Mutational analysis of a minibinder against an archaeal YjbQ family protein

The target was a YjbQ family protein from Archaea, with the sequence: MRHYLKKGELITQKSDKFYDITDEIKTFVVESEIREGHILIQPLHTTLGVYLNENEKFLLDDFTNYLSMQVPREGNYGHDNIEKRLDCPKDEPKNGSSHLKSAFYSNPSLSLVLSNGELCIGQWQRIFIAEFDGPCPRKHKGKRQYLTSIIGE

The starting design was a minibinder of 69 residues: GRRRYRMSKRDRKALIAAYKAQNTVRNLLQEQEDKGISDDDPFTRFLKRILRFLRRQIERIIDKYRRAR

A model of the two together, with the target as the first chain:
Amino acid sequence: MRHYLKKGELITQKSDKFYDITDEIKTFVVESEIREGHILIQPLHTTLGVYLNENEKFLLDDFTNYLSMQVPREGNYGHDNIEKRLDCPKDEPKNGSSHLKSAFYSNPSLSLVLSNGELCIGQWQRIFIAEFDGPCPRKHKGKRQYLTSIIGE
Amino acid sequence: GRRRYRMSKRDRKALIAAYKAQNTVRNLLQEQEDKGISDDDPFTRFLKRILRFLRRQIERIIDKYRRAR
Repeated sequence: MRHYLKKGELITQKSDKFYDITDEIKTFVVESEIREGHILIQPLHTTLGVYLNENEKFLLDDFTNYLSMQVPREGNYGHDNIEKRLDCPKDEPKNGSSHLKSAFYSNPSLSLVLSNGELCIGQWQRIFIAEFDGPCPRKHKGKRQYLTSIIGE
Repeated sequence: GRRRYRMSKRDRKALIAAYKAQNTVRNLLQEQEDKGISDDDPFTRFLKRILRFLRRQIERIIDKYRRAR
């Protein structure tokens, strides 16, 4: 039984954007030399999600339009009252909507099957990281991060 | 037995390189789309040809290791 662990990184340009990481994940599968097992993909940010869906531009627009209708950025969110939050920096982003989008309209992780040295996904299935609070910070190591864990033989 | 085909180091490196190239080409295609550049644009069409070539090479390598099922 082998375990392969890789940290992926993304520089994100805006909120409500989907990043197809499928080929990167396939690279990790090959690097792992694991042929039979399970793969877990886990974002490491509260405002970052993961999806398995079709990579088609009109569908992705439908997702962003739907999200903006359900959780408008200009809505009134208690989390955005940074002046009332204990120990909150003045430059803390107003991202209450981003937390809600991530929590209720995305997945915190994906579990997938690995067989015959291949990622078992259907013809139209692609793996996305979704950014809900972009762009990512400009600080050192401000890139968005996610783990890929592969266990098997 | 159960461990019939270990991918050769050469094939593993080629496959990794091909997936990385696909990722790069897909990102470039996304940038063209984000700029509103037409699908008829010569560079967009070139990138799509590269993607088809990479897909064929990937399948050729993978197929070598699928066979004895």

The site centred on a target helix carrying D23, K26, T27, V30 and E31. The binder's first helix lay against it, with L15, I16 and Y19 gathered around target V30, and extended toward target K17 and K57. The end of the binder's second helix and its tail met target R35, N116 and E118. All structures and effects on binding described here came from computation rather than experiment. Each mutant was made from the working design, the best design up to that point, and compared with it.

The first mutant combined I16→T, Y19→F and R69→E. Binder I16 had rested on target T27, V30 and E31, Y19 on target K26, T27 and V30, and R69 had hydrogen-bonded to target N116. The predicted effect was strongly negative. No reliable binding arrangement emerged, so new contacts could not be assigned. A smaller, more polar residue at position 16 may have covered V30 poorly, but the lost tyrosine hydroxyl or the reversed charge could also have contributed.

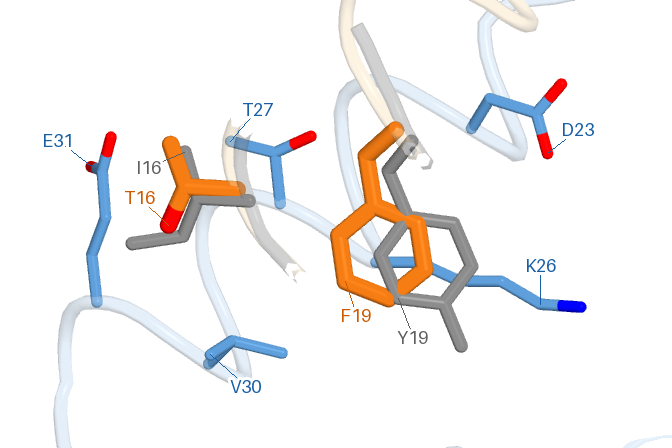
Y19→F and I16→T are laid onto the earlier design's pose near target K26, T27, V30 and E31, with old side chains gray, new ones orange and target residues blue. Dashes in these pictures mark polar contacts in a single prediction; only those that persist from model to model count as bonds in the text.

The next mutant carried L15→F, I16→L and R66→E. Binder L15 and I16 had shared target V30, while R66 had formed a salt bridge with target E118. These mutations were predicted to destabilize the complex severely, and the binder could not be placed with confidence. A glutamate facing E118 would plausibly turn attraction into repulsion, and the reshaped hydrophobic pair may have fitted less well.

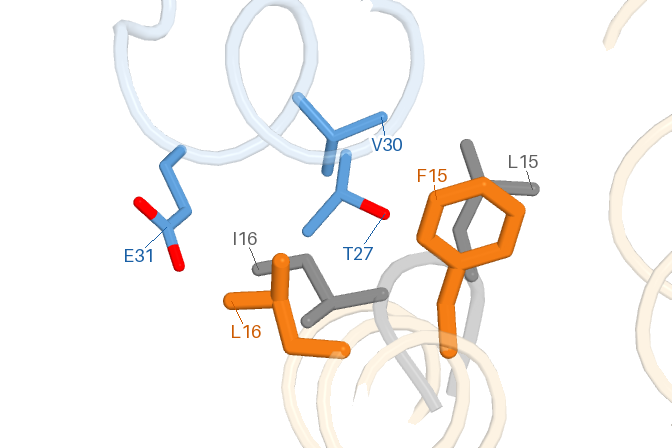
I16→L and L15→F are shown beside target T27, V30 and E31.

Y5→F, E33→D and R66→I were then introduced together. Binder Y5 had no persistent partner, binder E33 had leaned on target K57, and R66 had paired with target E118. The result was expected to be a much weaker binder, again without a dependable pose. Isoleucine cannot form a salt bridge, which suggested that losing this pair might be costly even without a charge reversal.

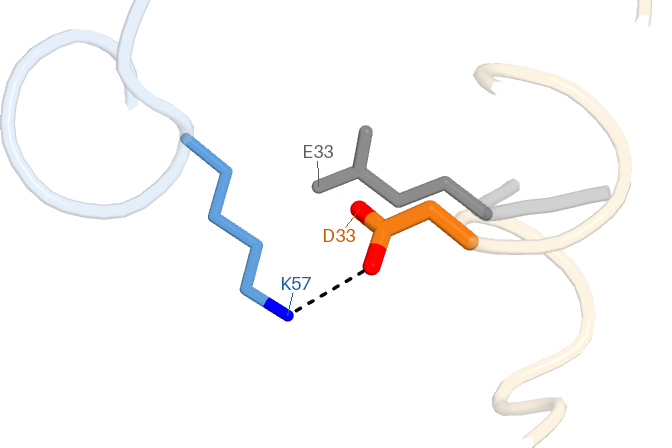
Binder E33→D is shown with target K57.

Another mutant paired L15→D with E33→K, replacing binder residues that had touched target V30 and K57, respectively. The pair was predicted to be deleterious. D15 still met V30, K33 made no lasting contact, and binder R6 gained a hydrogen bond to the backbone of target E33. A carboxylate is probably a poor neighbour for valine, and the new lysine may have been repelled by K57.

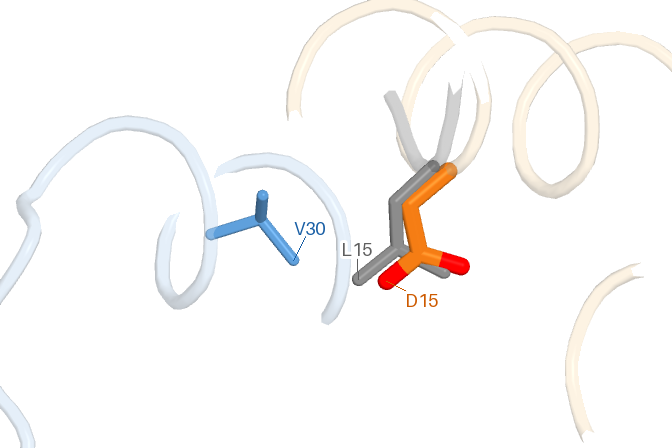
L15→D is shown next to target V30.

Y5→H, K20→R and E33→Y followed. Binder Y5 had lacked a stable contact, K20 had lain against target T27, and binder E33 against target K57. The combination was predicted to be neutral, so the starting sequence remained the working design. R20 formed a salt bridge with target E31, Y33 kept the contact with K57, and H5 stayed unengaged. Position 33 apparently did not require a negative charge, and the added salt bridge brought no evident net gain.

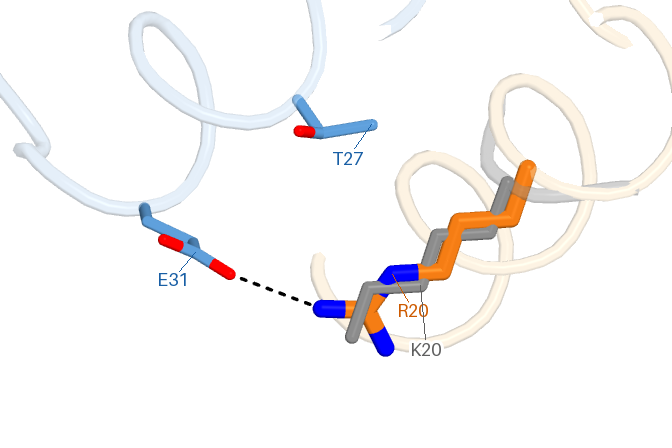
K20→R is shown with target T27 and E31.

Three binder arginines were replaced in R6→Q, R66→L and R69→Q. R6 and R66 had formed salt bridges with target E33 and E118, and R69 had hydrogen-bonded to target N116. The predicted effect was large and negative. Q6 had no stable partner and L66 only grazed N116, although Q69 kept the hydrogen bond. Binder Y5 and Q22 gained packing against target R35 and D23. The two lost salt bridges were the likeliest cause, though their shares could not be separated.

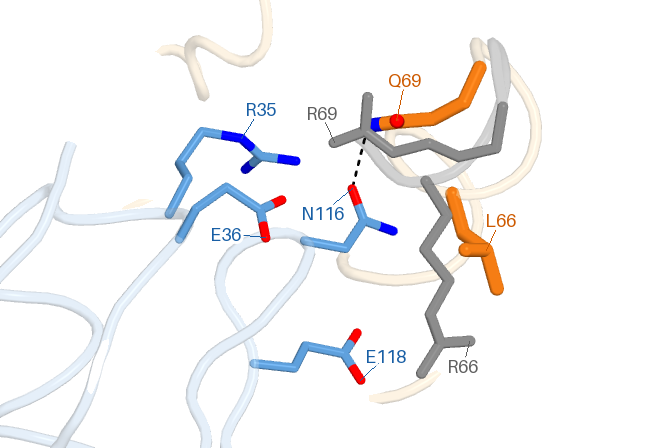
R69→Q and R66→L are shown near target R35, E36, N116 and E118.

R12→F and Q22→H both fell in the binder's first helix, where R12 had lain across target V30 and E33, and Q22 had hydrogen-bonded to target D23. They were predicted to be highly deleterious, and no trustworthy model of the complex resulted. Arginine can offer an aliphatic stem to valine and a charged tip to glutamate. Phenylalanine may have failed in that double role, although the histidine could also have been responsible.

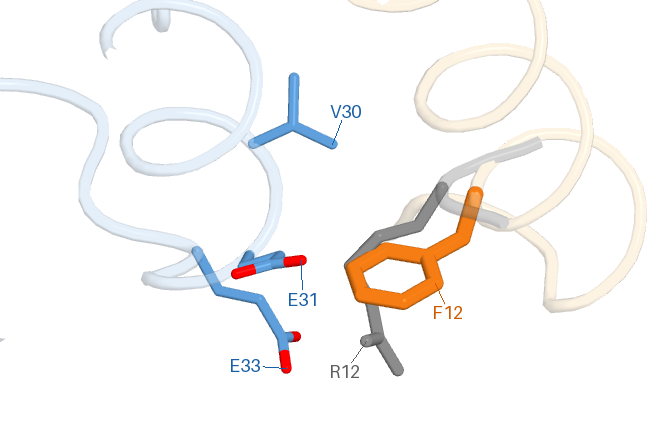
R12→F is shown beside target V30, E31 and E33.

The next pair was Q30→S and R69→Q. Binder Q30 had made no consistent contact, whereas R69 had engaged target N116. This mutant was predicted to stabilize the complex and became the working design. S30 hydrogen-bonded to target K17, and Q69 lost its hold on N116. Binder D34 and D39 gained salt bridges with target K14 and K57, while Q22 packed against target D23. The shorter serine may have let this end of the helix settle nearer the lysines.

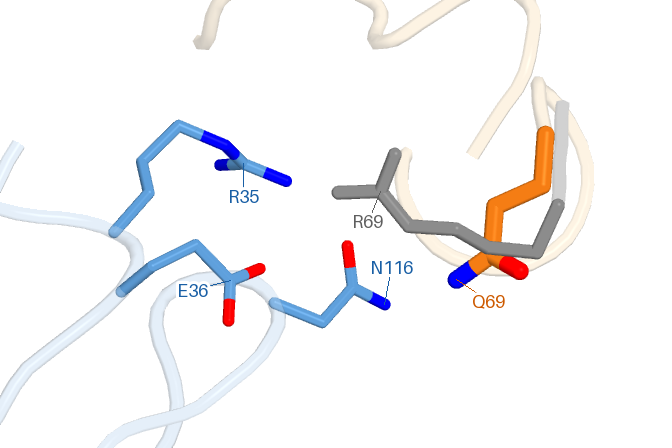
R69→Q is shown with target R35, E36 and N116.

On that background came R4→G, Q22→R and N27→S. Binder R4 had brushed target R35, Q22 had packed and hydrogen-bonded with target D23, and N27 had no regular partner. The mutant was expected to be a weaker binder and was set aside. R22 formed a salt bridge with D23 but approached the positive charges of target K26 and R126, while G4 and S27 held no contacts. Binder Y19 gained contact with D23, and K20 lost target T27. These mixed changes did not identify a cause.

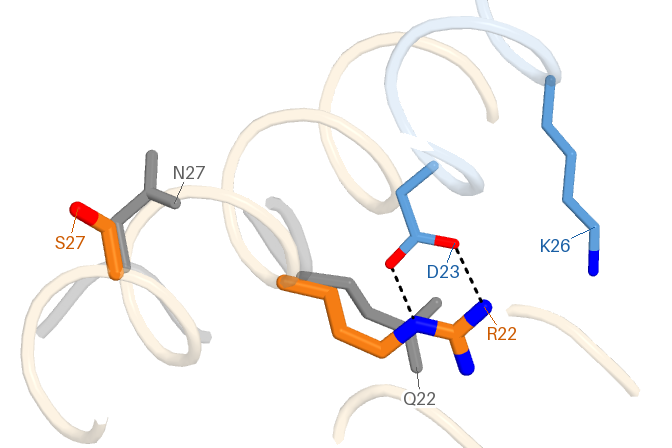
Q22→R and N27→S are shown near target D23 and K26.

G1→S, N23→H and E33→Y were tried next. Binder G1 had been unengaged, N23 had lightly touched target D20, D23 and E24, and binder E33 had rested on target K57. The predicted effect was positive, and all three mutations were carried forward. S1 remained free, H23 extended the light contacts to target I21, and Y33 lay against K57. Binder R26 gained packing with target R126, while K20 lost target T27. Because E33→Y had appeared in a neutral mutant, the broader histidine was a plausible but unproven contributor.

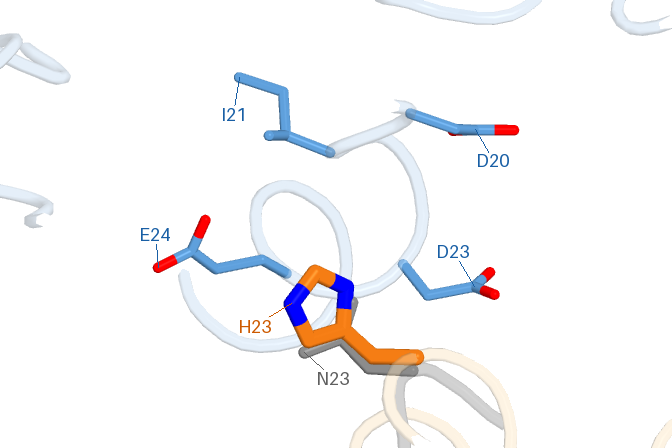
Binder N23→H is shown with target D20, I21, D23 and E24.

K35→E and F43→Y altered one residue in each binder helix, neither in sustained contact with the target. They were predicted to leave the stability of the complex essentially unchanged and were not retained. Neither new side chain engaged the target, which probably explained why even a charge reversal mattered little.

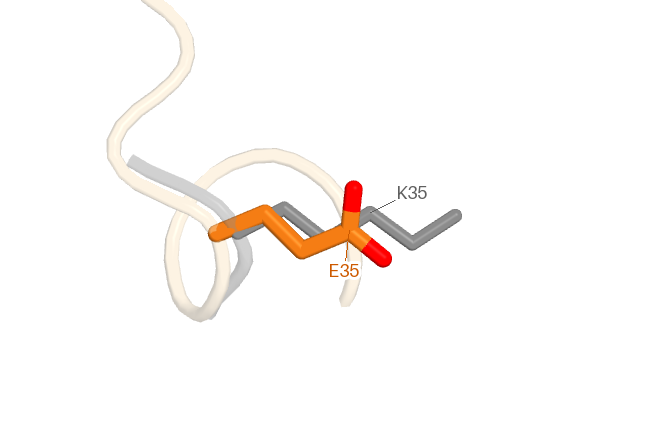
K35→E is shown, with no target residue near enough to draw.

Y19→H was then combined with R66→A. Binder Y19 had by now spanned target D23, K26, T27 and V30, and R66 had kept its salt bridge with target E118. The mutations were predicted to destabilize the complex greatly, leaving the binder's placement uncertain. Histidine would probably cover less of the target helix, and alanine cannot pair with E118, so two separate parts of the interface may have suffered at once.

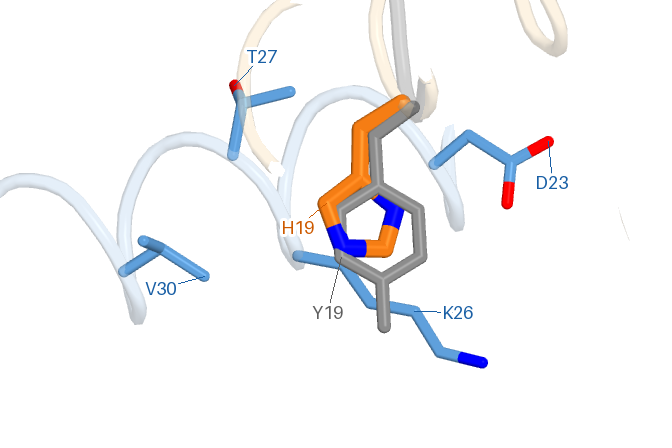
Y19→H is laid onto the earlier design's pose beside target D23, K26, T27 and V30.

Q22→R returned alongside R55→S and Y65→D. Binder Q22 had contacted target D23, while neither R55 nor Y65 had a stable partner, the latter no longer showing its initial backbone hydrogen bond with target R35. This set was predicted to be beneficial and became the working design. R22 again paired with D23 near target K26 and R126, S55 stayed free, and D65 formed a salt bridge with R35. Binder Y5 and Q69 gained packing against R35 and target N116. Since R22 had made the same contacts in a deleterious mutant, the gains around R35 seemed the likelier explanation.

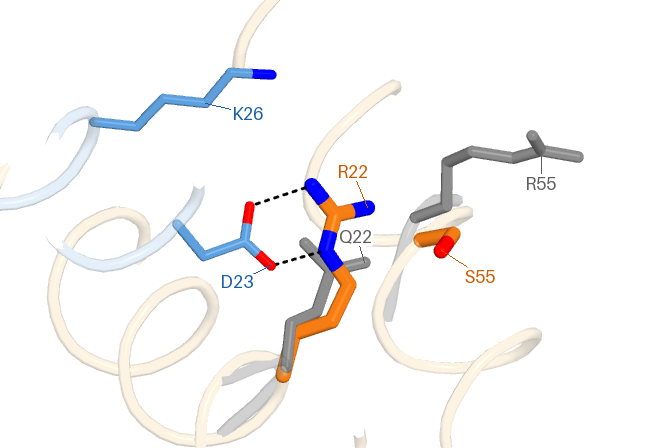
Q22→R and R55→S are shown with target D23 and K26.

The following mutant carried R26→W and Y33→S. Binder R26 had formed a salt bridge with target D23 while lying near the like charge of target R126, and Y33 had rested on target K57. The predicted effect was neutral, and the working design was kept. W26 packed against target N55 and R126, and S33 still touched K57. New packing and reduced repulsion may have offset the lost salt bridge.

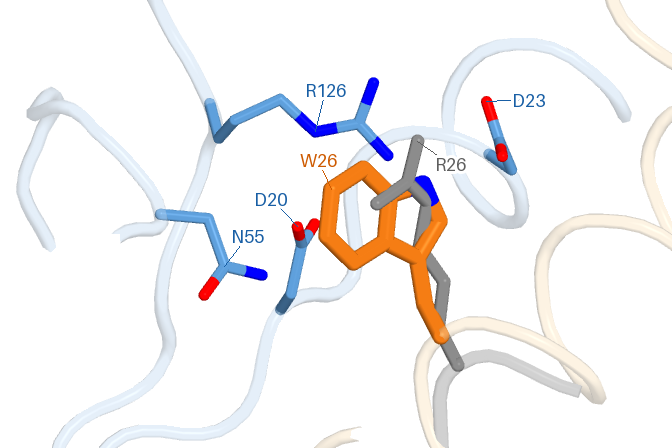
R26→W is shown among target D20, D23, N55 and R126.

R4→G and S8→P changed the binder's N-terminal loop, at positions that then had no persistent target contact. The mutant was expected to be a stronger binder, and both mutations were adopted. Neither new residue engaged the target, so contacts did not explain the gain. Proline restricts the backbone and might have helped to organize the loop leading into the first helix.

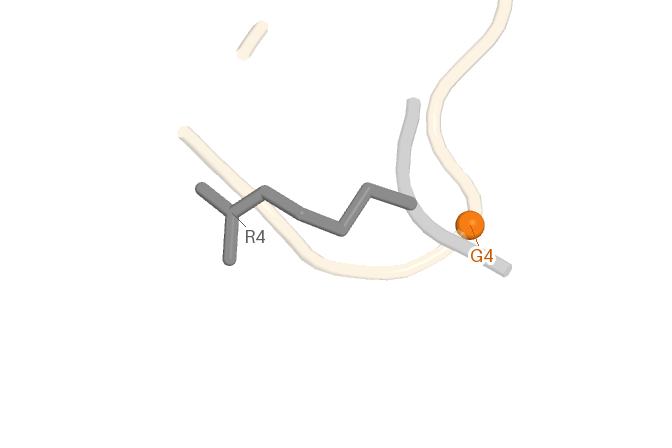
R4→G is shown, with no target residue within drawing distance.

R6→Q was next paired with L15→Y. Binder R6 had formed a salt bridge with target E33, close to target R2, and L15 had lain on target V30. The pair was predicted to be strongly deleterious. Q6 scarcely reached target E33, while Y15 remained on V30. Binder R12 lost its own salt bridge to target E33 and Y19 lost V30, although S1 gained a hydrogen bond to target N116. The bulkier tyrosine may have displaced its neighbours, compounding the loss of the arginine.

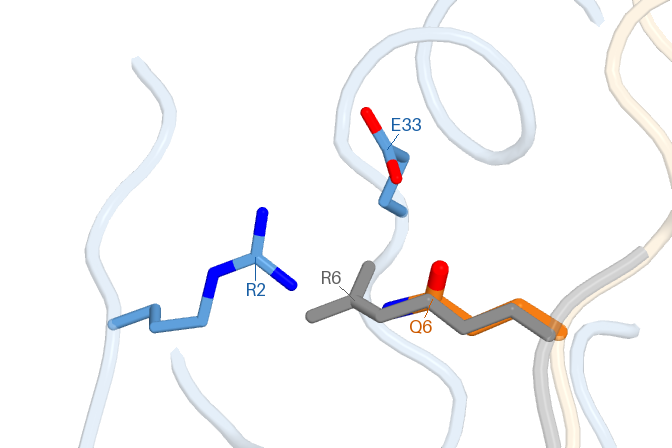
R6→Q is shown with target R2 and E33.

Another mutant combined L15→K, I16→F and R22→E. Binder L15 had touched target V30, I16 had covered target T27, V30 and E31, and R22 had paired with target D23. The predicted effect was negative. K15 kept V30 and formed a salt bridge with target E118, but binder R66 lost that partner and R12 lost V30. F16 no longer reached E31, and E22 placed a like charge against D23. These costs apparently outweighed new contacts from binder H23, I62 and Q69 to target E24, E118 and N116, respectively.

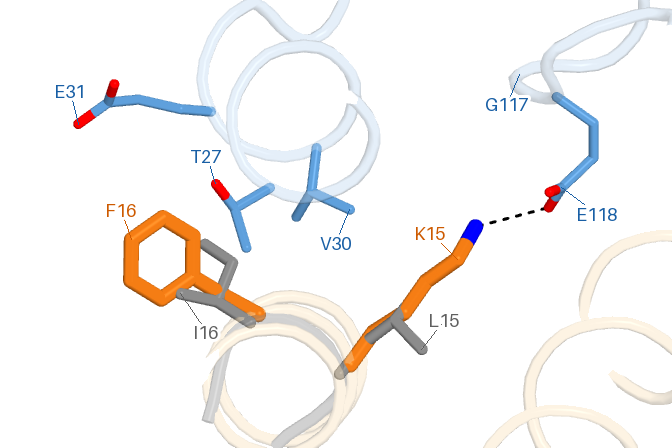
I16→F and L15→K are shown near target T27, V30, E31 and E118.

The best design overall was the one that acquired R4→G and S8→P, having inherited G1→S, Q22→R, N23→H, Q30→S, E33→Y, R55→S, Y65→D and R69→Q. It had a confidently modelled interface and was expected to be a much stronger binder than the starting design.

Its sequence was: SRRGYRMPKRDRKALIAAYKARHTVRNLLSEQYDKGISDDDPFTRFLKRILRFLSRQIERIIDKDRRAQ

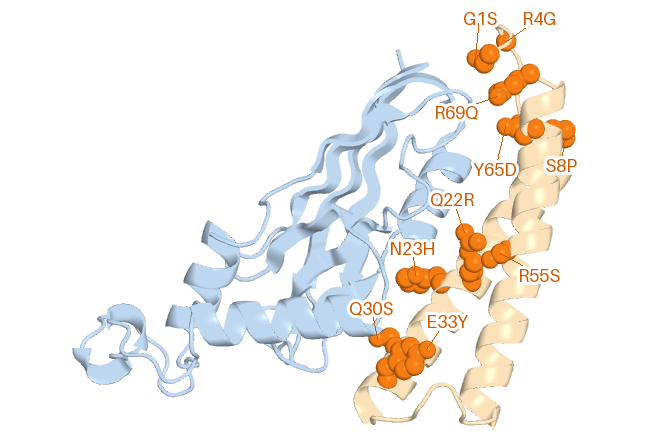
The final complex is shown with the target in pale blue, the binder in pale orange and the side chains that differ from the start as orange spheres.

Taken together, the predictions favoured a compact hydrophobic centre of binder L15, I16 and Y19 over target T27 and V30, bordered by complementary charges. On one side, they favoured arginines at binder positions 6 and 12 for target E33, arginine at 66 for target E118, and aspartate at 65 for target R35. On the other, they favoured a small polar residue at 30 and aspartates at 34 and 39, facing target K14, K17 and K57. Binder R22 and R26 paired with target D23, although neither was shown to be essential. Position 26 appeared to tolerate tryptophan, and position 33 glutamate, tyrosine or serine.

The predictions disfavoured charged or aromatic residues at binder position 15, reshaping I16 or Y19, removing R6, R12 or R66, and placing an acid against target D23. Because every mutant carried several mutations, these preferences remained inferences, best supported where a pattern recurred, as at the hydrophobic centre, R6 and R66.